# Side-chain changes in a minibinder against nitrogenase

The target is bacterial nitrogenase, possibly a single domain of it.

Target sequence: MCFFVAVFAANNIARGVLKYAHSGGVRLGGLICNSRKVDREVELIETLAKRLNTQMIHFVPRDNIVQHAELRRMTVNEYAPDSNQAKEYATLAEKIINNKNLAIPTPLEMDELEALLVEFGILDDDTKHADIIGKKAEEVPAT

Starting minibinder: LRLLKRISASLSREDKKRGIVEALERAAADDDDDDDDDDDGNPLIVIAQDDDGNIDIYPVRRRR

The two are predicted to dock like this:
């Protein structure tokens, strides 16, 4: 599975936050990118975050030390407190606790999600977007 | 509709930090001893917060 499913799932979570933002004060705090070693993964998640009226909080690199800690039933912070991975998680936790950038999200419609995935080469667009509009209409022409 | 981890607003700052780190590590950990060898768990984590200061962590994962 790739970012395809995760983008849709994140959008659904944003819809849930929007549903309770009115009555329960729930706000979207941001997205965190776990590295999957995919080209442009950070750019994709930053763009999605902007569309959702939120932010990308942090990029978490992939490190096998996580598996080593899990085998010992320890957190990375307990197992290897001086590791780069432990520092990443500690930094991210501080960002989350201190985060003041809480927003009511703007979930995307299905066609907007698909267009985003096409833009990043994850979904193939076989419809009219590329040829019918021509070169000059690469921006949103009009809503 | 997604996995939810809640970090209580009543926790001390240190306990909140510890709980958040544990949740983030679990979201990043690949515990798929299942036959699915091409997925690395959760490429995204979503953070939300309510009026009381409770922090909700959604590791974005397929339901099955």
């Amino acid at each position: 599975m790739c970012f395809f499913v995760a983008v849709f799932a994140a959008n659904n979570i944003a819809r849930g936050v929007l549903k309770y933002a009115h009555s329960g004060g729930v706000r979207l705090g941001g997205l965190i990118c776990n590295s999957r070693k995919v080209d442009r993964e950070v750019e994709l998640i930053e763009t999605l975050a902007k569309r959702l009226n939120t932010q990308m909080i942090h990029f978490v690199p992939r490190d096998n030390i996580v598996q080593h800690a899990e085998l010992r039933r320890m957190t990375v912070n307990e197992y290897a407190p001086d590791s780069n991975q432990a520092k990443e998680y500690a930094t991210l936790a501080e960002k989350i606790i201190n985060n003041k950038n809480l927003a009511i999200p703007t979930p995307l419609e299905m066609d907007e999600l698909e267009a985003l995935l096409v833009e990043f080469g994850i979904l193939d667009d076989d419809t009219k977007h590329a040829d019918i509009i021509g070169k000059k209409a690469e921006e949103v022409p009009a809503t | 509709l997604r996995l939810l981890k809640r970090i209580s607003a009543s926790l001390s700052r240190e306990d909140k930090k510890r709980g958040i780190v544990e949740a983030l590590e679990r979201a990043a950990a690949d515990d798929d001893d299942d036959d699915d060898d091409d997925d690395d768990g959760n490429p995204l984590i979503v953070i939300a917060q309510d009026d009381d200061g409770n922090i909700d962590i959604y590791p974005v994962r397929r339901r099955r």

All structures and binding effects described here were predicted by computation, not measured in a laboratory.

## Round 1: Leu1Gln

Predicted affinity rose with Leu1Gln, at the binder's N-terminus. Leucine had grazed the target's Asn12, whereas glutamine grazed Ile13. A polar amide may suit an exposed chain end better than a greasy side chain, but such faint contacts did not explain the gain. The variant became the parent sequence, the design on which later changes were made.

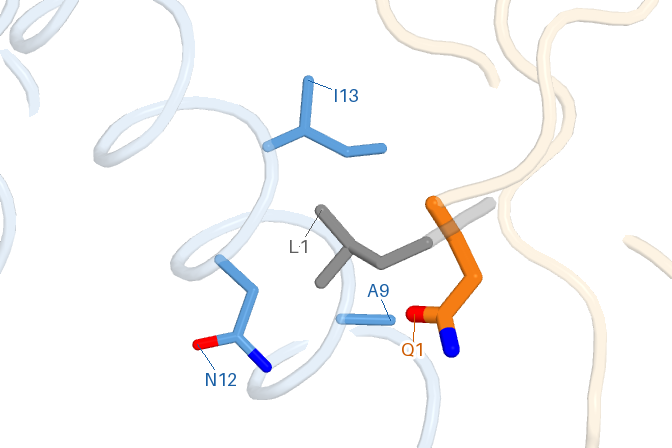
Leu1Gln near the target's Ala9, Asn12 and Ile13, with the old side chain gray, the new one orange and target residues blue. Dashes in these pictures mark polar contacts in a single prediction; a bond that most other predictions lack is treated as absent in the text.

## Round 2: Asp51Lys

Asp51Lys reversed a charge in a binder loop and left predicted affinity essentially unchanged. Lysine lost aspartate's packing against the target's Gly25 but retained the backbone hydrogen bond to it, which needs no particular side chain. The change was not kept.

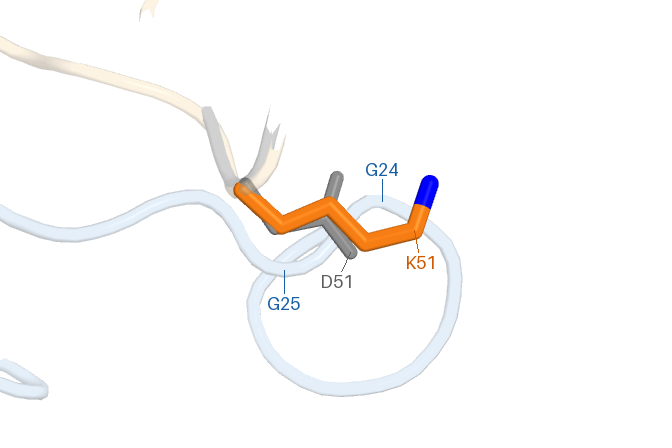
Asp51Lys beside the target's Gly24 and Gly25.

## Round 3: Lys17Phe, Asp31Glu and Asp51Ser

Together, Lys17Phe, Asp31Glu and Asp51Ser were neither favored nor disfavored by the calculation. In the binder's helix, Lys17 had formed a salt bridge with the target's Glu94. Phenylalanine gave that up but extended its packing to Ala93 and Ile97, possibly an even trade. Binder residue 31 had no lasting contact in either form, and Ser51 preserved the backbone bond to the target's Gly25. None was retained.

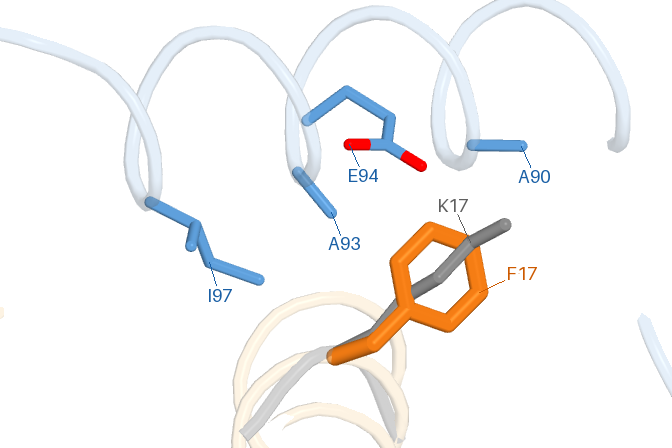
Lys17Phe with the target's Ala90, Ala93, Glu94 and Ile97.

## Round 4: Leu24Thr, Leu44Met and Gln49Tyr

The combination of Leu24Thr, Leu44Met and Gln49Tyr was predicted to stabilize the complex. Thr24, in the binder's helix, met the target's Tyr89 and Leu92 just as leucine had. On the binder strand that pairs with the target's sheet, Leu44 had touched the target's Ala6 and Ile45, and the longer, flexible methionine also reached Val7, Ala10 and Leu48.

Farther along that strand, Tyr49 kept glutamine's backbone bond to the target's Arg27 and its contact with Leu102. It added packing against Gly29 and Asn99, plus hydrogen bonds to Asn99 and the Ile96 backbone. Fuller packing plausibly helped, though no single change could be credited. All three entered the parent sequence.

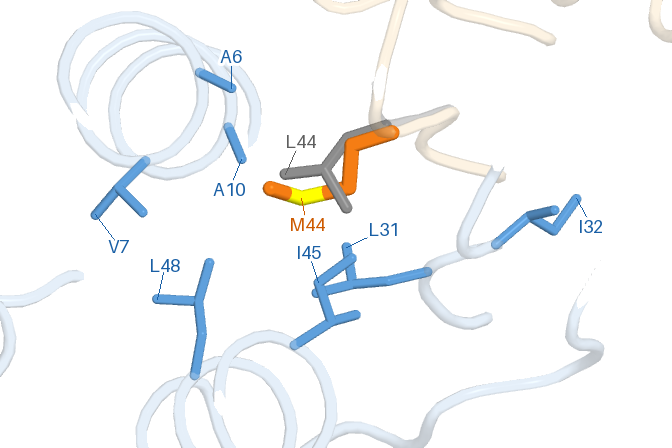
Leu44Met among the target's Ala6, Val7, Ala10, Leu31, Ile32, Ile45 and Leu48.

## Round 5: Ile20Thr

With Ile20Thr, predicted affinity fell sharply. Isoleucine had nestled from the binder's helix against the target's Ala93, Ile96 and Ile97, while the smaller, polar threonine found no stable partner. The binder shifted: its Leu3 took over that patch, and its Arg13 lost hold of the target's Glu94, Ile97 and Asn98. This suggested that a sizeable hydrophobic residue at position 20 anchors the helix. Isoleucine stayed.

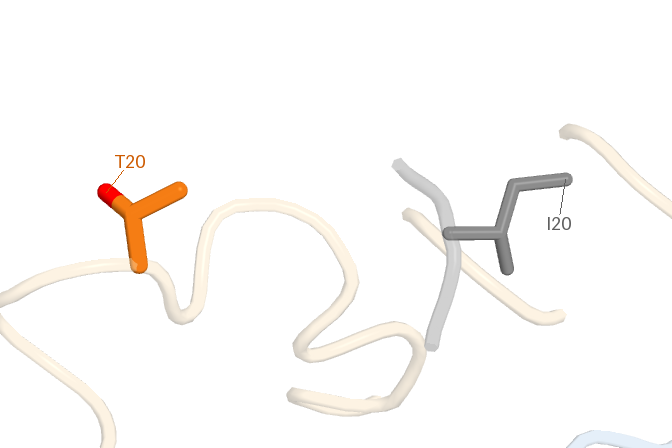
Ile20Thr, with the old binder laid onto the new pose and no target residue close enough to be drawn.

## Round 6: Val21Ile

Val21Ile made no appreciable difference to predicted affinity. Valine, in the binder's helix, had touched the target's Tyr89, and the larger isoleucine also reached Asn77, Ala90 and Ala93. There was apparently room for more bulk but no reward for it, and the change was dropped.

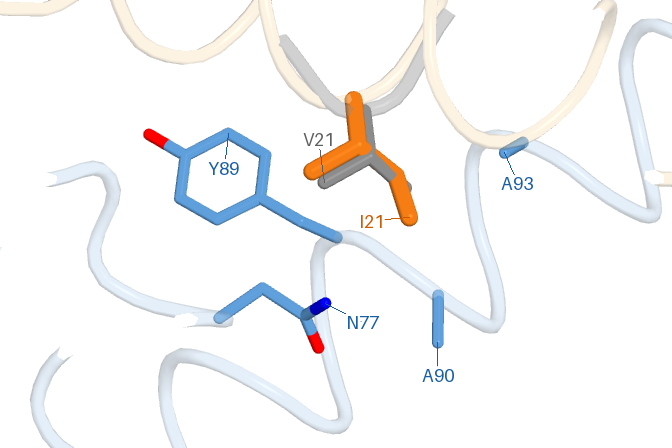
Val21Ile near the target's Asn77, Tyr89, Ala90 and Ala93.

## Round 7: Asp50Gln

Predicted affinity held steady with Asp50Gln, at the end of the binder's pairing strand. Both side chains only brushed the target's Gly25 and Val26, so removing the charge probably disturbed little. The parent sequence kept aspartate.

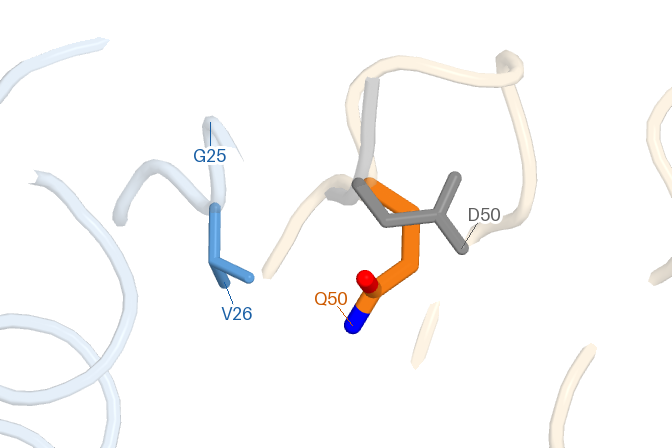
Asp50Gln next to the target's Gly25 and Val26.

## Round 8: Asp50Asn

The calculation was indifferent to Asp50Asn. Asparagine, a neutral match for aspartate's shape, made the same glancing contact with the target's Gly25 and Val26. Hydrogen bonds appeared from the backbones of binder Asp40 and Asp51 to the target's Arg36 and Gly25, respectively, without evident benefit. The change was set aside.

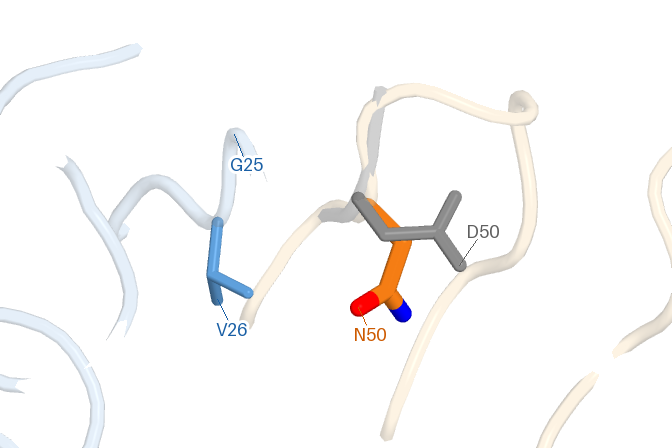
Asp50Asn alongside the target's Gly25 and Val26.

## Round 9: Ile20Leu

Ile20Leu left the predicted stability of the complex about the same. Leucine covered the target's Ala93, Ile96 and Ile97 as isoleucine had. Taken with the threonine result, this implied that hydrophobic bulk mattered here more than exact branching. The parent sequence was unchanged.

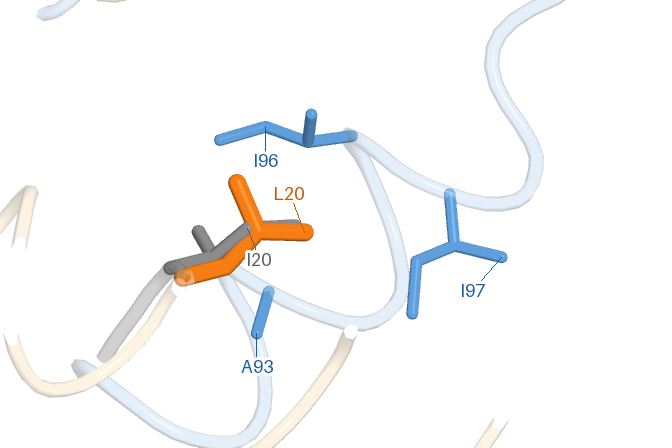
Ile20Leu against the target's Ala93, Ile96 and Ile97.

## Round 10: Arg13Lys

After Arg13Lys, in the binder's helix, predicted affinity hardly moved. Lysine maintained the salt bridge to the target's Glu94 but lacked arginine's contact with Ile97 and hydrogen bond to Asn98. Those extras seemed dispensable, at least while the positive charge remained. Arginine was kept.

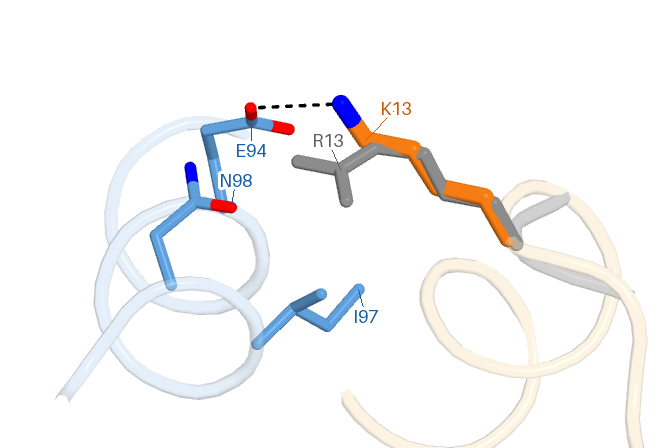
Arg13Lys with the target's Glu94, Ile97 and Asn98.

## Round 11: Lys16Glu

Lys16Glu was predicted to destabilize the complex. Both residues leaned from the binder's helix onto the target's Ile97, but other contacts disappeared: binder Arg13 with target Asn98, binder Glu22 with target Thr75, and binder Thr24 with target Tyr89. A negative charge may be unwelcome on a helix facing the target's Glu94, although the contacts showed no direct repulsion. The change was rejected.

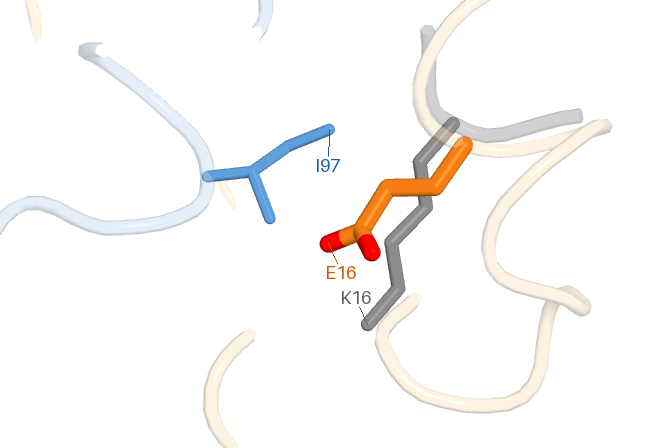
Lys16Glu beside the target's Ile97.

## Round 12: Glu25Tyr, Ala27Gln and Val46His

Glu25Tyr, Ala27Gln and Val46His together were strongly disfavored by the calculation. No reliable binding arrangement emerged, so the new contacts were unknown. In the parent's helix, Glu25 had hydrogen-bonded to the backbone of the target's Val76 and Asn77, while Ala27 had no consistent contact. Val46, on the pairing strand, had sat against the target's Ala10, Ile13 and Leu31.

A polar histidine could fit that hydrophobic site poorly, and a bulky tyrosine could disrupt the bonding at position 25, but the effects could not be separated. All three were discarded.

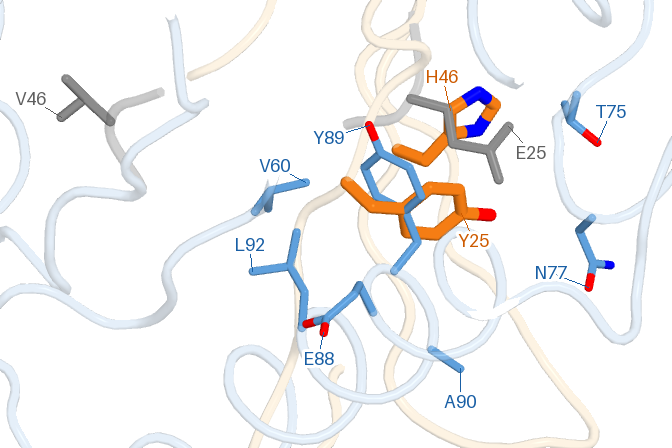
Glu25Tyr and Val46His, with the variant laid onto the earlier design's pose, shown with the target's Val60, Thr75, Asn77, Glu88, Tyr89, Ala90 and Leu92.

## Round 13: Ala28Asp, Asp33Gln and Pro43Thr

Predicted affinity decreased steeply with Ala28Asp, Asp33Gln and Pro43Thr. At the end of the binder's helix, aspartate lost alanine's light contact with the target's Asn34 and Tyr89, while loop residue 33 remained unengaged. Thr43, just before the pairing strand, kept proline's contacts with the target's Phe3, Ala6 and Asn34 but lost Cys2.

The binder again shifted, placing its Leu3 on the target's Ala93, Ile96 and Ile97 and disengaging its Arg13. Losing proline's rigidity or adding a charge at position 28 might have contributed, but neither was tested alone. The parent sequence stood.

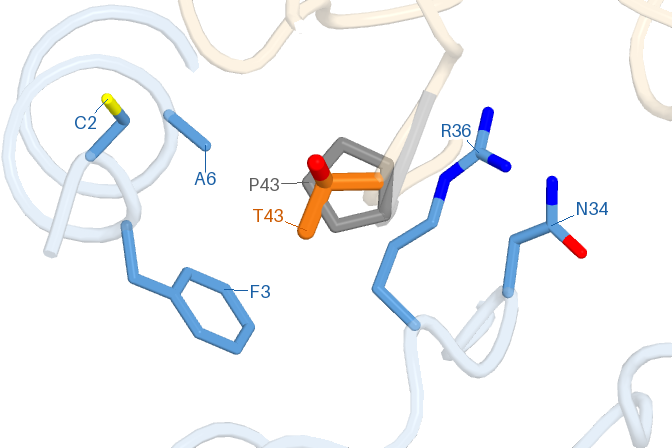
Pro43Thr near the target's Cys2, Phe3, Ala6, Asn34 and Arg36.

## Round 14: Tyr49Glu

Tyr49Glu produced no clear change in predicted affinity. Glutamate kept the backbone bond to the target's Arg27 and the contact with Leu102, but lost tyrosine's interactions with Gly29, Ile96 and Asn99. The ring therefore looked optional, hinting that the gain in round 4 owed more to the other changes, although new contacts elsewhere may have compensated here. Tyrosine remained.

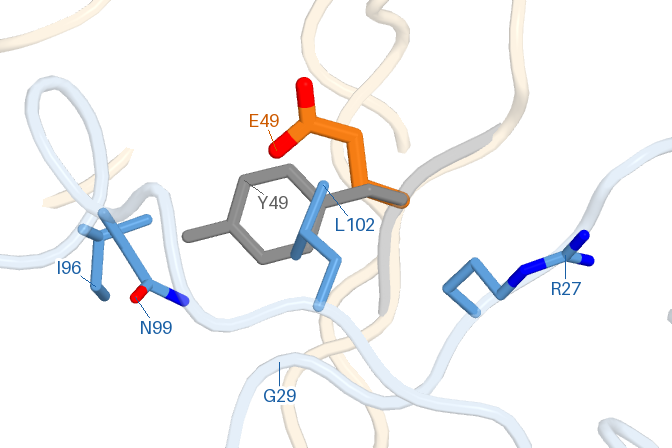
Tyr49Glu with the target's Arg27, Gly29, Ile96, Asn99 and Leu102.

## Round 15: Ala28Arg, Ile45Asp and Tyr58His

Ala28Arg, Ile45Asp and Tyr58His had no net effect on predicted affinity. Where alanine had made only light contact, Arg28 lay against the target's Asn34 and hydrogen-bonded to the backbone of its Ser35, Val60 and Pro61. Binder Asp45 preserved isoleucine's backbone pairing and packing with the target's Ile32, adding a hydrogen bond to Asn34. His58, on another binder strand, touched the target's Ile13 as tyrosine had. Gains and costs, such as desolvating the new charges, may have canceled. None was adopted.

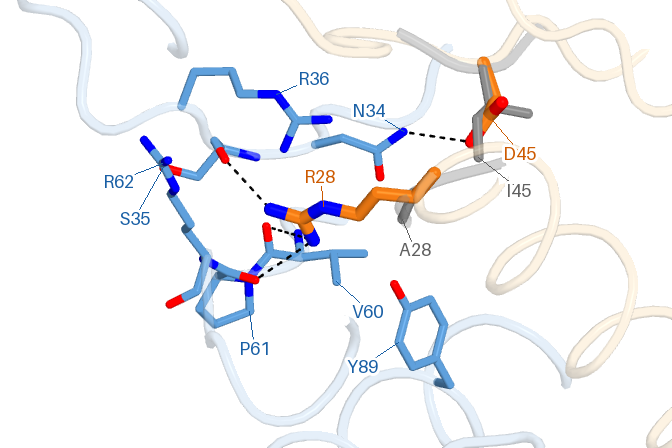
Ala28Arg and Ile45Asp near the target's Asn34, Ser35, Arg36, Val60, Pro61, Arg62 and Tyr89.

## Round 16: Val21Ala

Val21Ala neither raised nor lowered predicted affinity noticeably. Even the short alanine still touched the target's Tyr89. Since isoleucine had also been neutral, this helix position appeared to accept a range of nonpolar sizes. Valine stayed.

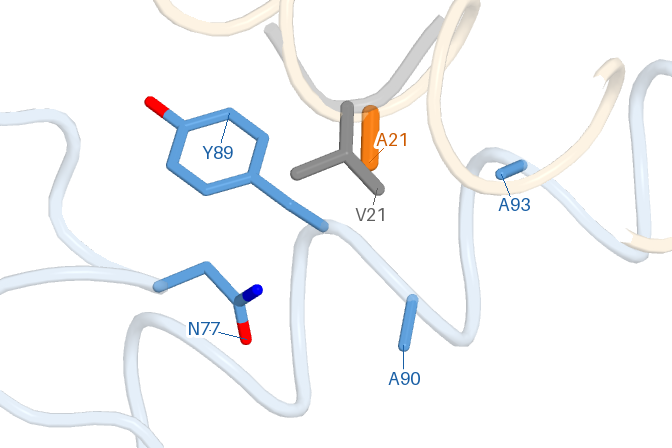
Val21Ala beside the target's Asn77, Tyr89, Ala90 and Ala93.

## Round 17: Glu25Gln

Predicted affinity increased with Glu25Gln. Glutamate had rested against the target's Thr75, Val76 and Tyr89, hydrogen-bonding to the backbone of Val76 and Asn77. Glutamine stayed against Thr75 and Tyr89 and kept the Val76 bond, but exchanged Asn77 for bonds to Glu70 and the Met74 backbone. An amide can donate as well as accept hydrogen bonds, and probably suited the acidic Glu70 better than a carboxylate did. Binder Arg18 also gained a salt bridge to the target's Glu78. The change was kept.

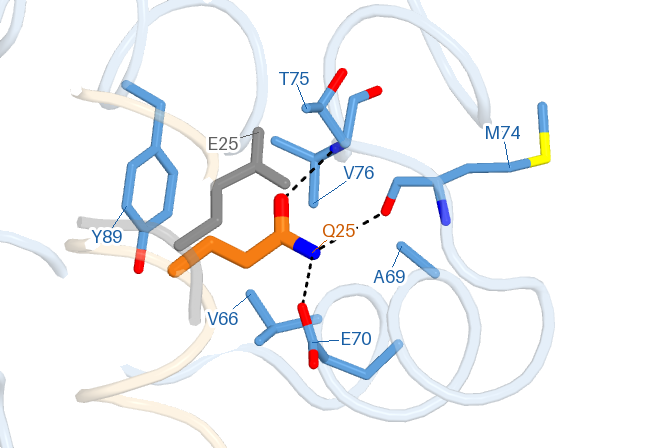
Glu25Gln among the target's Val66, Ala69, Glu70, Met74, Thr75, Val76 and Tyr89.

## What this target wants from a binder

The best design carried Leu1Gln, Leu24Thr, Glu25Gln, Leu44Met and Gln49Tyr. Its predicted affinity was far above that of the start, and its interface was modelled with confidence.

Final minibinder: QRLLKRISASLSREDKKRGIVEATQRAAADDDDDDDDDDDGNPMIVIAYDDDGNIDIYPVRRRR

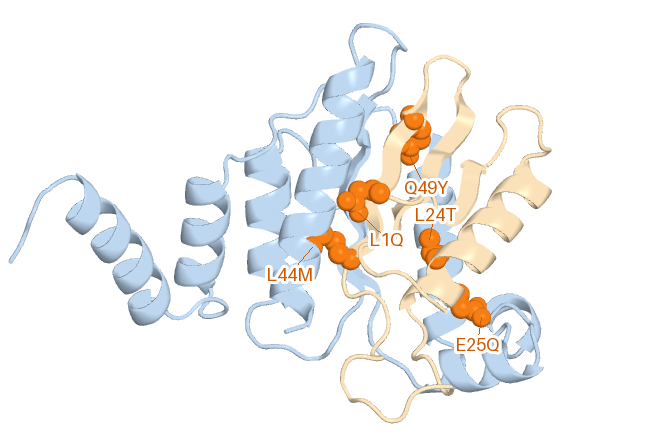
The final complex, with the target pale blue, the binder pale orange and side chains that differ from the start as orange spheres.

On the binder's helix, the predictions favored isoleucine or leucine at position 20, against the target's Ala93, Ile96 and Ile97. They preferred lysine to glutamate at 16 and accepted either arginine or lysine at 13, opposite the target's Glu94. At 25 they favored a neutral amide, able to bond with the target's Glu70 and nearby backbone.

The other main anchor in the models was binder residues 43 to 49, paired backbone to backbone with the target's strand from Arg27 to Asn34. The favored design placed Pro43, Met44, Val46 and Ile47 against hydrophobic target surfaces, though none was tested alone. Binder positions 21, 49, 50 and 51 tolerated the substitutions tried, and glutamine was preferred to leucine at position 1.

The calculations argued against a small polar residue at 20 and a negative charge at 16. They also strongly disfavored the combinations containing Glu25Tyr with Val46His and Ala28Asp with Pro43Thr, without identifying which change was responsible.